Target, a plasmid stabilization protein from the Parcubacteria group: MDRVTKFLNKLSQKERNVIKEVLEKVKFGNIAKLDIKKLKGLDNCFRIRKGEIRIIYRIDENKEVFLLSIERKNDNTYKFL

Starting nanobody (VHH): QVQLVETGGGLVQPGGSLKLSCAASGSSISNYDVGWYRQAPGKQRELVATMSPIGIIDSEDSVKGRFTISRDNAKNTVYLQMNSLKPEDTAVYYCNAYGLSYRVSGYWGQGTQVTVSS

This is the structural model for those sequences.
Amino acid sequence: MDRVTKFLNKLSQKERNVIKEVLEKVKFGNIAKLDIKKLKGLDNCFRIRKGEIRIIYRIDENKEVFLLSIERKNDNTYKFL
Amino acid sequence: QVQLVETGGGLVQPGGSLKLSCAASGSSISNYDVGWYRQAPGKQRELVATMSPIGIIDSEDSVKGRFTISRDNAKNTVYLQMNSLKPEDTAVYYCNAYGLSYRVSGYWGQGTQVTVSS
Repeated sequence: MDRVTKFLNKLSQKERNVIKEVLEKVKFGNIAKLDIKKLKGLDNCFRIRKGEIRIIYRIDENKEVFLLSIERKNDNTYKFL
Repeated sequence: QVQLVETGGGLVQPGGSLKLSCAASGSSISNYDVGWYRQAPGKQRELVATMSPIGIIDSEDSVKGRFTISRDNAKNTVYLQMNSLKPEDTAVYYCNAYGLSYRVSGYWGQGTQVTVSS
């Protein structure tokens, strides 16, 4: 089981619902109020901060979203990019 | 691709019961988060109940104890048992399946109307 899947399996259903909401906003471009940063040196990769959770994702030209990393803020998420 | 079709809505008196079904086709939804949402006229769509692939449930406080989400993976179907219905439960109910994984995917049904009135 990969690291992203292991992290997601440990979340409460409320936390999963929050992540779903955030990712739907990303997919449909409703991002004005999201805390998003584009990551330098990587094509179409971004970081979202939402409460204690940090998400690294890639979005392609077809608006498909790929979860690259997800961790809590004390887990040094950038260390593995 | 996944297609979702809700059935089981209708008109019911206060205190009554309904069971909603959401049949999925195209692909198995066994590894998806599944859920029911509702939207009353002039209001935002709100979460009713959701279930993770491993069966962890979250429900909106106003429906706890009255509504039960379940799924039958062999039938590729999600259910919402609604008991002790109140007029404020009147809304269009939507089924959702969401793949929260490396490749993110999400699907919505067209909705089924539930009306609770005397």

Residues are numbered sequentially along each chain, not by an antibody scheme. The site combined a helical face of the target, presenting Gln13, Lys14, Arg16, Asn17, Lys20, Leu23 and Glu24, with a strand carrying Val65, Phe66 and Leu67. The binder's CDR1, CDR2 and framework met the helical face, largely through polar contacts, while CDR3 reached across it and paired with the strand. All structures and binding outcomes here are predictions, with no experiment behind them.

## Round 1: T50L

The binder's Thr50, in CDR2, hydrogen-bonded to and packed against the target's Gln13 and Asn17. According to the structural model, T50L decreased binding. Leucine kept the packing but had no hydroxyl for the hydrogen bonds. The binder's Leu47, Ser52 and Asp58 also lost contacts, suggesting that the larger side chain disturbed the surrounding fit.

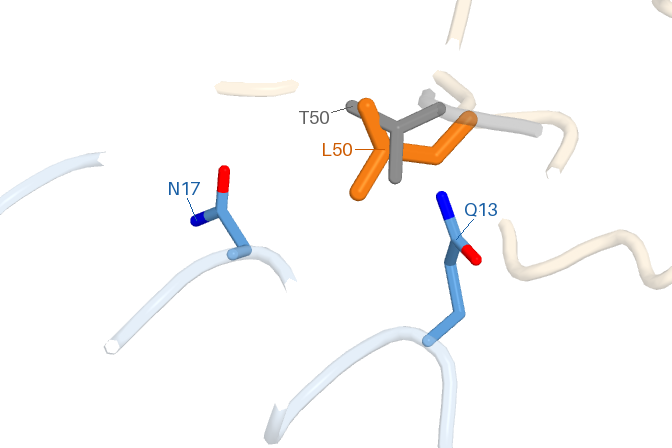
T50L beside the target's Gln13 and Asn17, with the old side chain in gray, the new one in orange and target residues in blue. These views use one predicted model apiece and draw its polar contacts as dashes; some don't hold up in repeat predictions, and the text doesn't count them.

## Round 2: N96Y

Asn96, in the binder's CDR3, hydrogen-bonded to the target's Lys20. The binder bearing N96Y was predicted to engage far less tightly than the current lead, still the starting design. No reliable pose emerged, so the cause is uncertain, but a tyrosine ring may not fit where a compact amide met the lysine.

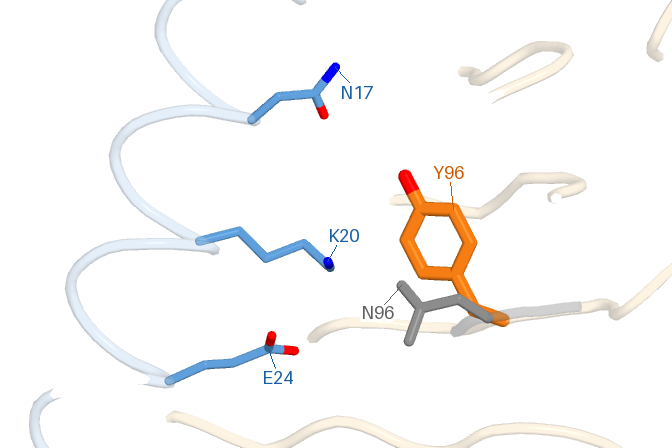
N96Y with the target's Asn17, Lys20 and Glu24.

## Round 3: D33W

In CDR1, the binder's Asp33 formed a salt bridge with the target's Arg16 and a hydrogen bond to Gln13. Variant D33W behaved as a severely compromised binder in the model. It could not be placed with confidence. Removing the arginine's charge partner and adding a bulky ring could both have contributed.

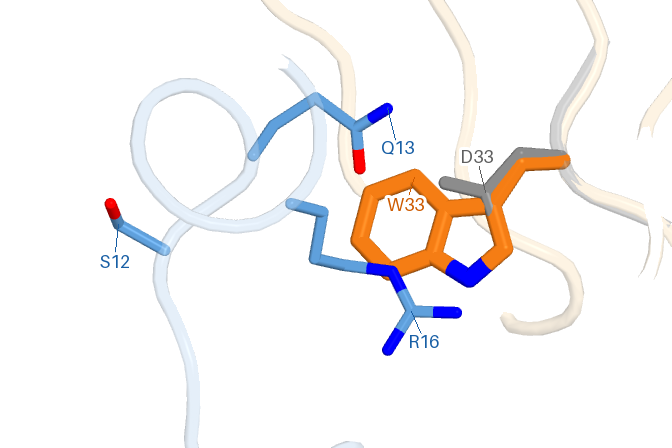
D33W laid onto the earlier design's pose, with the target's Ser12, Gln13 and Arg16.

## Round 4: I56T

The binder's Ile56, in CDR2, only grazed the target's Leu11 and Gln13. With I56T, predicted binding was tighter, and the variant became the current lead. Threonine hydrogen-bonded to Gln13, apparently turning an underused hydrophobic position into a partner for the glutamine's amide.

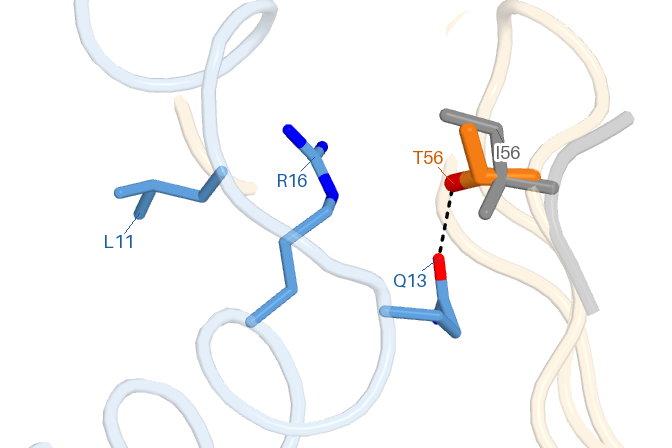
I56T with the target's Leu11, Gln13 and Arg16.

## Round 5: L100I/Y102I

In the binder's CDR3, Leu100 rested against the target's Arg16. Tyr102 packed on the target's Phe66, hydrogen-bonded to Arg58 and paired backbone to backbone with Leu67. The model indicated that L100I/Y102I sharply decreased binding.

Ile100 touched the target's Leu8 instead of Arg16. Ile102 kept only the backbone pairing, and the binder's Val104 lost its packing on Leu67. Poorer side-chain coverage of the strand is a plausible cause, but neither swap was tested alone.

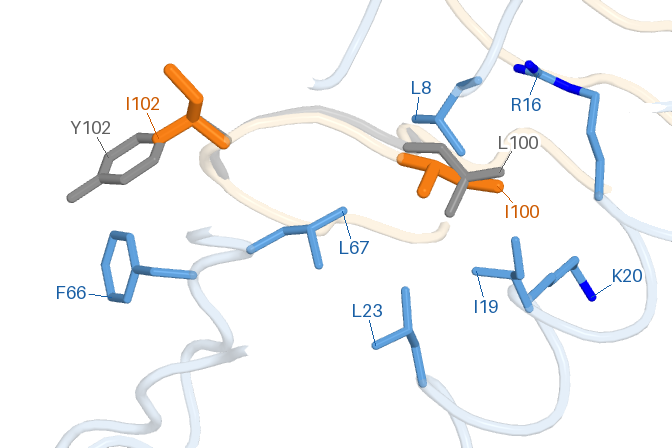
L100I/Y102I among the target's Leu8, Arg16, Ile19, Lys20, Leu23, Phe66 and Leu67.

## Round 6: T56V

The binder's Thr56 held a hydrogen bond to the target's Gln13. The binder bearing T56V was expected to engage less tightly than the current lead. Valine scarcely reached Gln13. Since it has nearly threonine's shape, with a methyl replacing the hydroxyl, the hydrogen bond probably explained the gain in round 4 better than smaller size did.

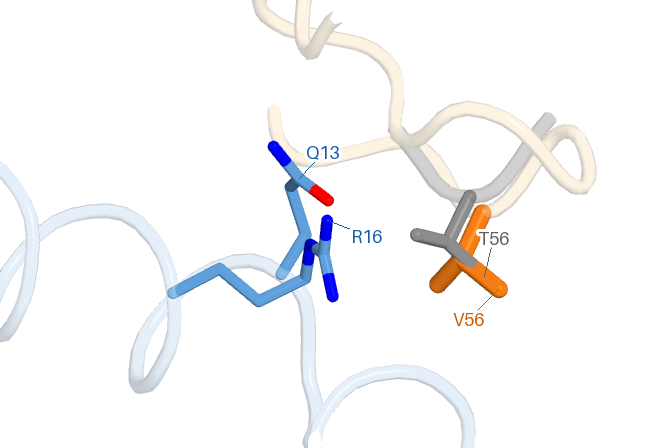
T56V with the target's Gln13 and Arg16.

## Round 7: T50I

This swap again replaced the binder's Thr50, the hydrogen-bond partner of the target's Gln13 and Asn17. Variant T50I was modelled as a much weaker binder. Isoleucine retained only packing on Gln13, and the binder's Leu47 also came away from Asn17. Keeping threonine's branched shape evidently could not compensate for a lost hydroxyl and added bulk.

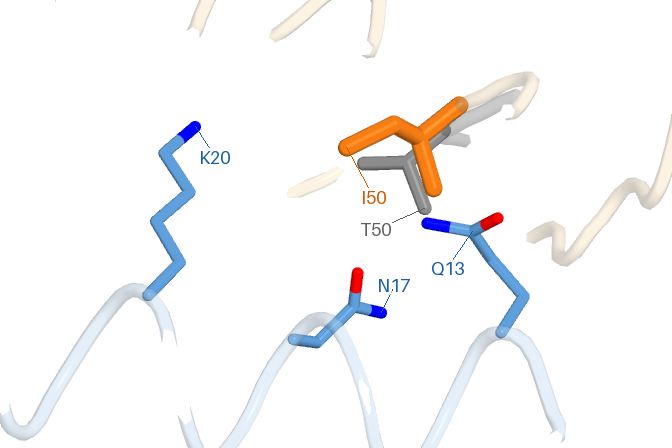
T50I with the target's Gln13, Asn17 and Lys20.

## Round 8: Y98F

The binder's Tyr98, in CDR3, lay against the target's Lys20 and Glu24. With Y98F, computed binding tightened, and this design became the current lead, retaining I56T. Phenylalanine packed on the same residues, so the contacts did not explain the gain. Possibly the tyrosine hydroxyl had been shielded from water without finding a partner.

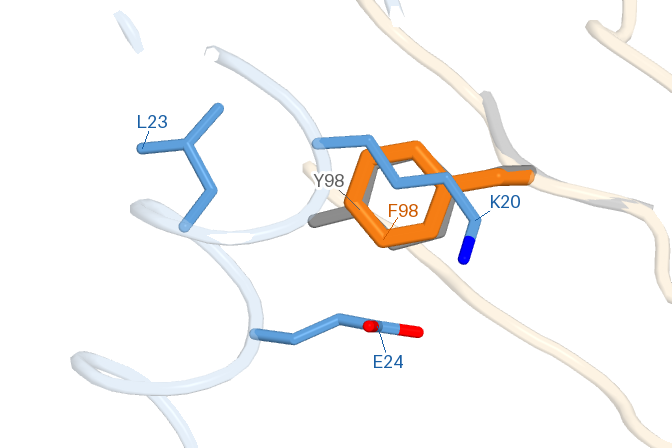
Y98F with the target's Lys20, Leu23 and Glu24.

## Round 9: F98S

The binder's Phe98 now covered the target's Lys20 and Glu24. According to the model, F98S greatly decreased binding. Serine touched only Lys20, and new packing on that lysine by the binder's Leu100 did not compensate. Long charged side chains offer hydrocarbon stems to pack against, and serine was probably too small to span them.

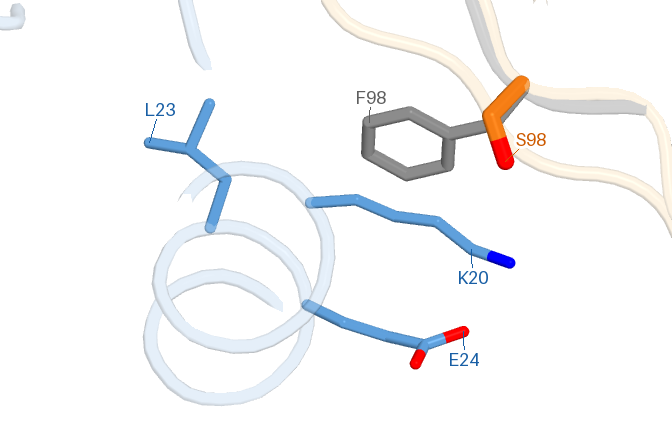
F98S with the target's Lys20, Leu23 and Glu24.

## Round 10: S52E

Ser52, in the binder's CDR2, made a backbone hydrogen bond with the target's Gln13 and packed on Arg16. The binder bearing S52E was predicted to engage far less tightly than the current lead. No dependable pose was found. Although an acid near arginine looks attractive, glutamate may have been too long here, or too close to the binder's own Asp33.

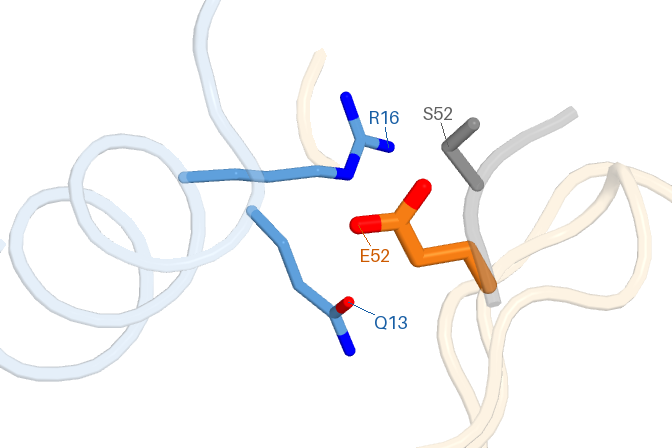
S52E with the target's Gln13 and Arg16.

## Round 11: G106S

The binder's Gly106, in CDR3, had no consistent contact with the target. Variant G106S behaved in the model about like the current lead and was not adopted. Serine hydrogen-bonded to and packed on the target's Glu24, but that bond may have done little more than replace one to water.

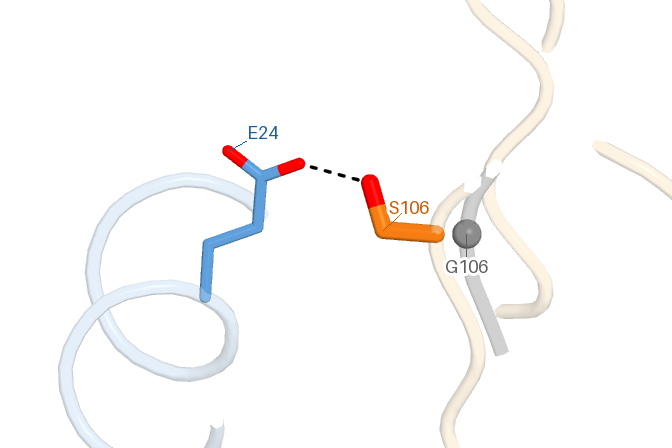
G106S with the target's Glu24.

## Round 12: T56R/F98L

The binder's Thr56 hydrogen-bonded to the target's Gln13, while Phe98 packed on Lys20 and Glu24. With T56R/F98L, predicted binding was looser.

Arg56 bonded instead to the backbone of the target's Asn9 and Leu11, and Leu98 reached only Lys20. The binder's Tyr37 gained packing on Lys20, while Ile54 lost its contact with Asn9. Each swap gave up an interaction that had looked useful, so either could have caused the decline.

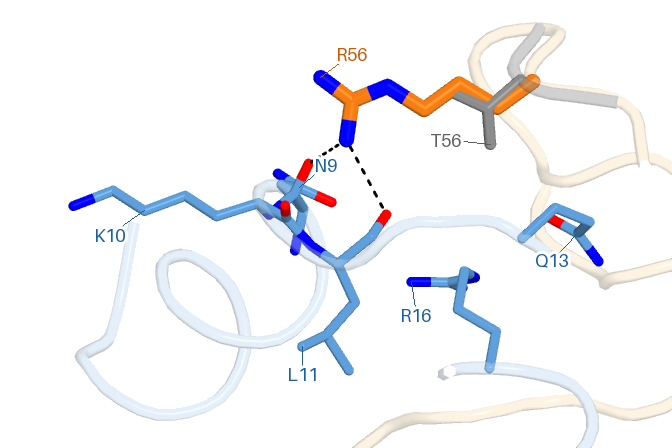
T56R with the target's Asn9, Lys10, Leu11, Gln13 and Arg16.

## Round 13: Y102F

The binder's Tyr102 contacted the target's Arg58, Phe66 and Leu67. According to the structural model, Y102F left binding essentially unaffected, and tyrosine stayed. Phenylalanine lost the hydrogen bond to Arg58 but preserved the Phe66 packing and the Leu67 backbone pairing, suggesting that the hydroxyl was dispensable.

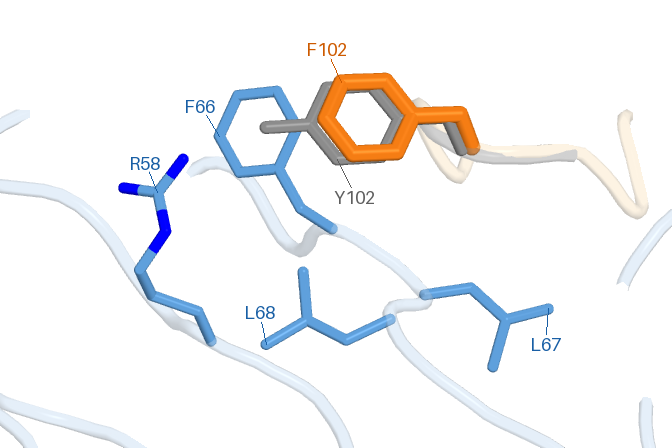
Y102F with the target's Arg58, Phe66, Leu67 and Leu68.

## Round 14: T50W

The binder's Thr50 still bridged the target's Gln13 and Asn17. The binder bearing T50W was computed to engage much less tightly than the current lead.

Tryptophan spread over the target's Gln13, Arg16, Asn17 and Lys20, and the binder's Tyr102 picked up the target's Val4. However, threonine's hydrogen bonds vanished, as did those from the binder's Asp33 and Ser52 to Gln13, and Leu47 left Asn17. As with leucine and isoleucine, bulk seemed a poor substitute for the polar network.

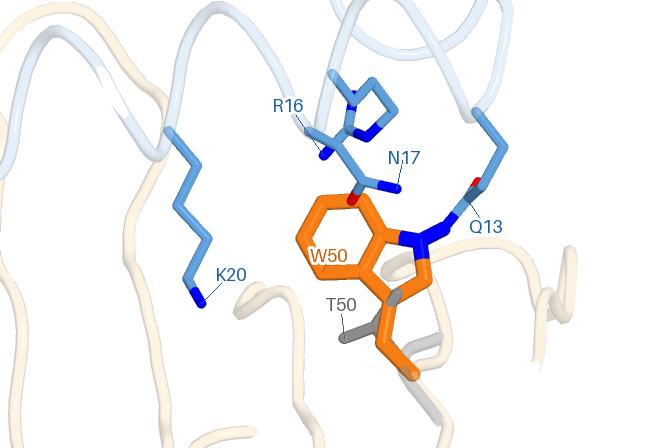
T50W with the target's Gln13, Arg16, Asn17 and Lys20.

## Round 15: F98E

Here the binder's Phe98, lying across the target's Lys20 and Glu24, was exchanged for an acid. Variant F98E was modelled as a badly compromised binder. Its pose was unresolved. Any attraction to Lys20 may have been outweighed by repulsion from Glu24 and loss of the ring.

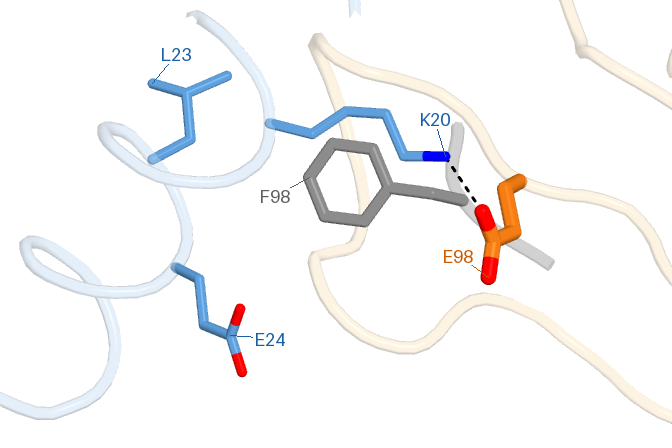
F98E with the target's Lys20, Leu23 and Glu24.

## Round 16: M51L

The binder's Met51, in CDR2, made only glancing contact with the target's Gln13. With M51L, expected binding matched that of the current lead, which was kept. Leucine was equally peripheral, so this conservative swap probably changed little at the interface.

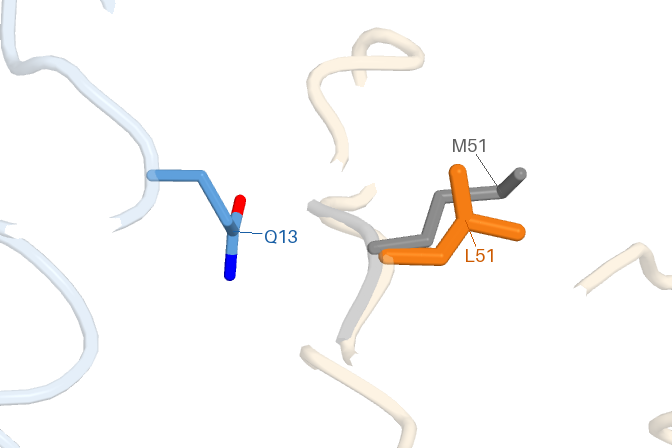
M51L with the target's Gln13.

## Round 17: L100F/G106S

The binder's Leu100 packed on the target's Arg16, and Gly106 had no stable contact. The model indicated that L100F/G106S increased binding, making this the current lead.

Phe100 nestled among the target's Leu8, Ile19, Leu23 and the stems of Arg16 and Lys20. Ser106 again bonded to and packed on Glu24, while the binder's Arg103 lost a salt bridge to the target's Glu64. Because G106S alone was neutral on the same lead, the ring's filling of this hydrophobic patch probably supplied the gain, although the swaps may have cooperated.

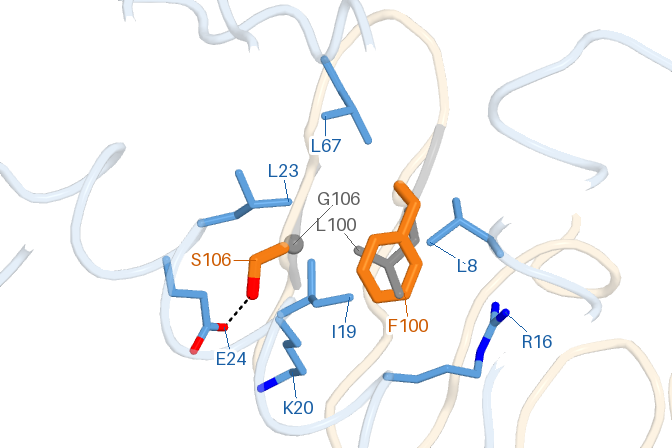
L100F/G106S among the target's Leu8, Arg16, Ile19, Lys20, Leu23, Glu24 and Leu67.

## The resulting design

The best design overall carried I56T/Y98F/L100F/G106S. Its interface was modelled with confidence, and its predicted binding was far better than that of the start.

Final sequence: QVQLVETGGGLVQPGGSLKLSCAASGSSISNYDVGWYRQAPGKQRELVATMSPIGTIDSEDSVKGRFTISRDNAKNTVYLQMNSLKPEDTAVYYCNAFGFSYRVSSYWGQGTQVTVSS

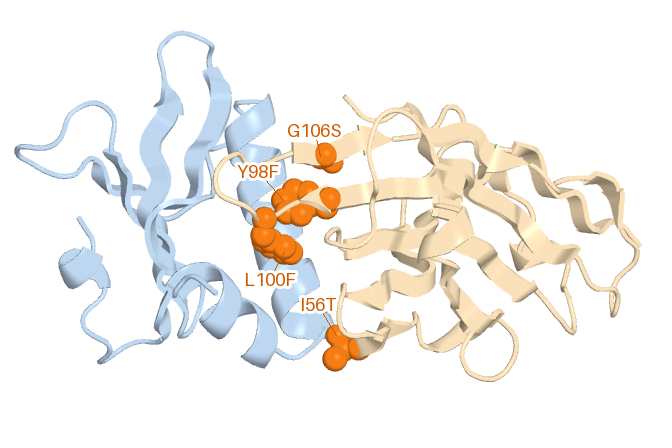
The whole final complex, with the target in pale blue, the binder in pale orange and side chains that differ from the start as orange spheres.

## What the target wants

Around the target's Gln13, Arg16 and Asn17, the predictions favored compact polar residues on the binder: Asp33 opposite the arginine, a small Ser52, and threonine hydroxyls at positions 50 and 56. The binder's Asn96 was likewise best left facing the target's Lys20.

In CDR3 they favored aromatic rings: Phe98 across the target's Lys20, Leu23 and Glu24, Phe100 in the patch lined by Leu8, Ile19 and Leu23, and tyrosine or phenylalanine at binder position 102 against the target's Phe66. The binder's Tyr102 and Val104 also paired with the strand's backbone, an arrangement that seems worth preserving.

The predictions argued against larger hydrophobic side chains at binder position 50, aliphatic ones at 56, bulky rings at 33 or 96, glutamate at 52 or 98, and shrinking 98 to serine. Added contacts helped little by themselves, and not at all where they displaced the hydrogen bonds around the target's Gln13 and Asn17.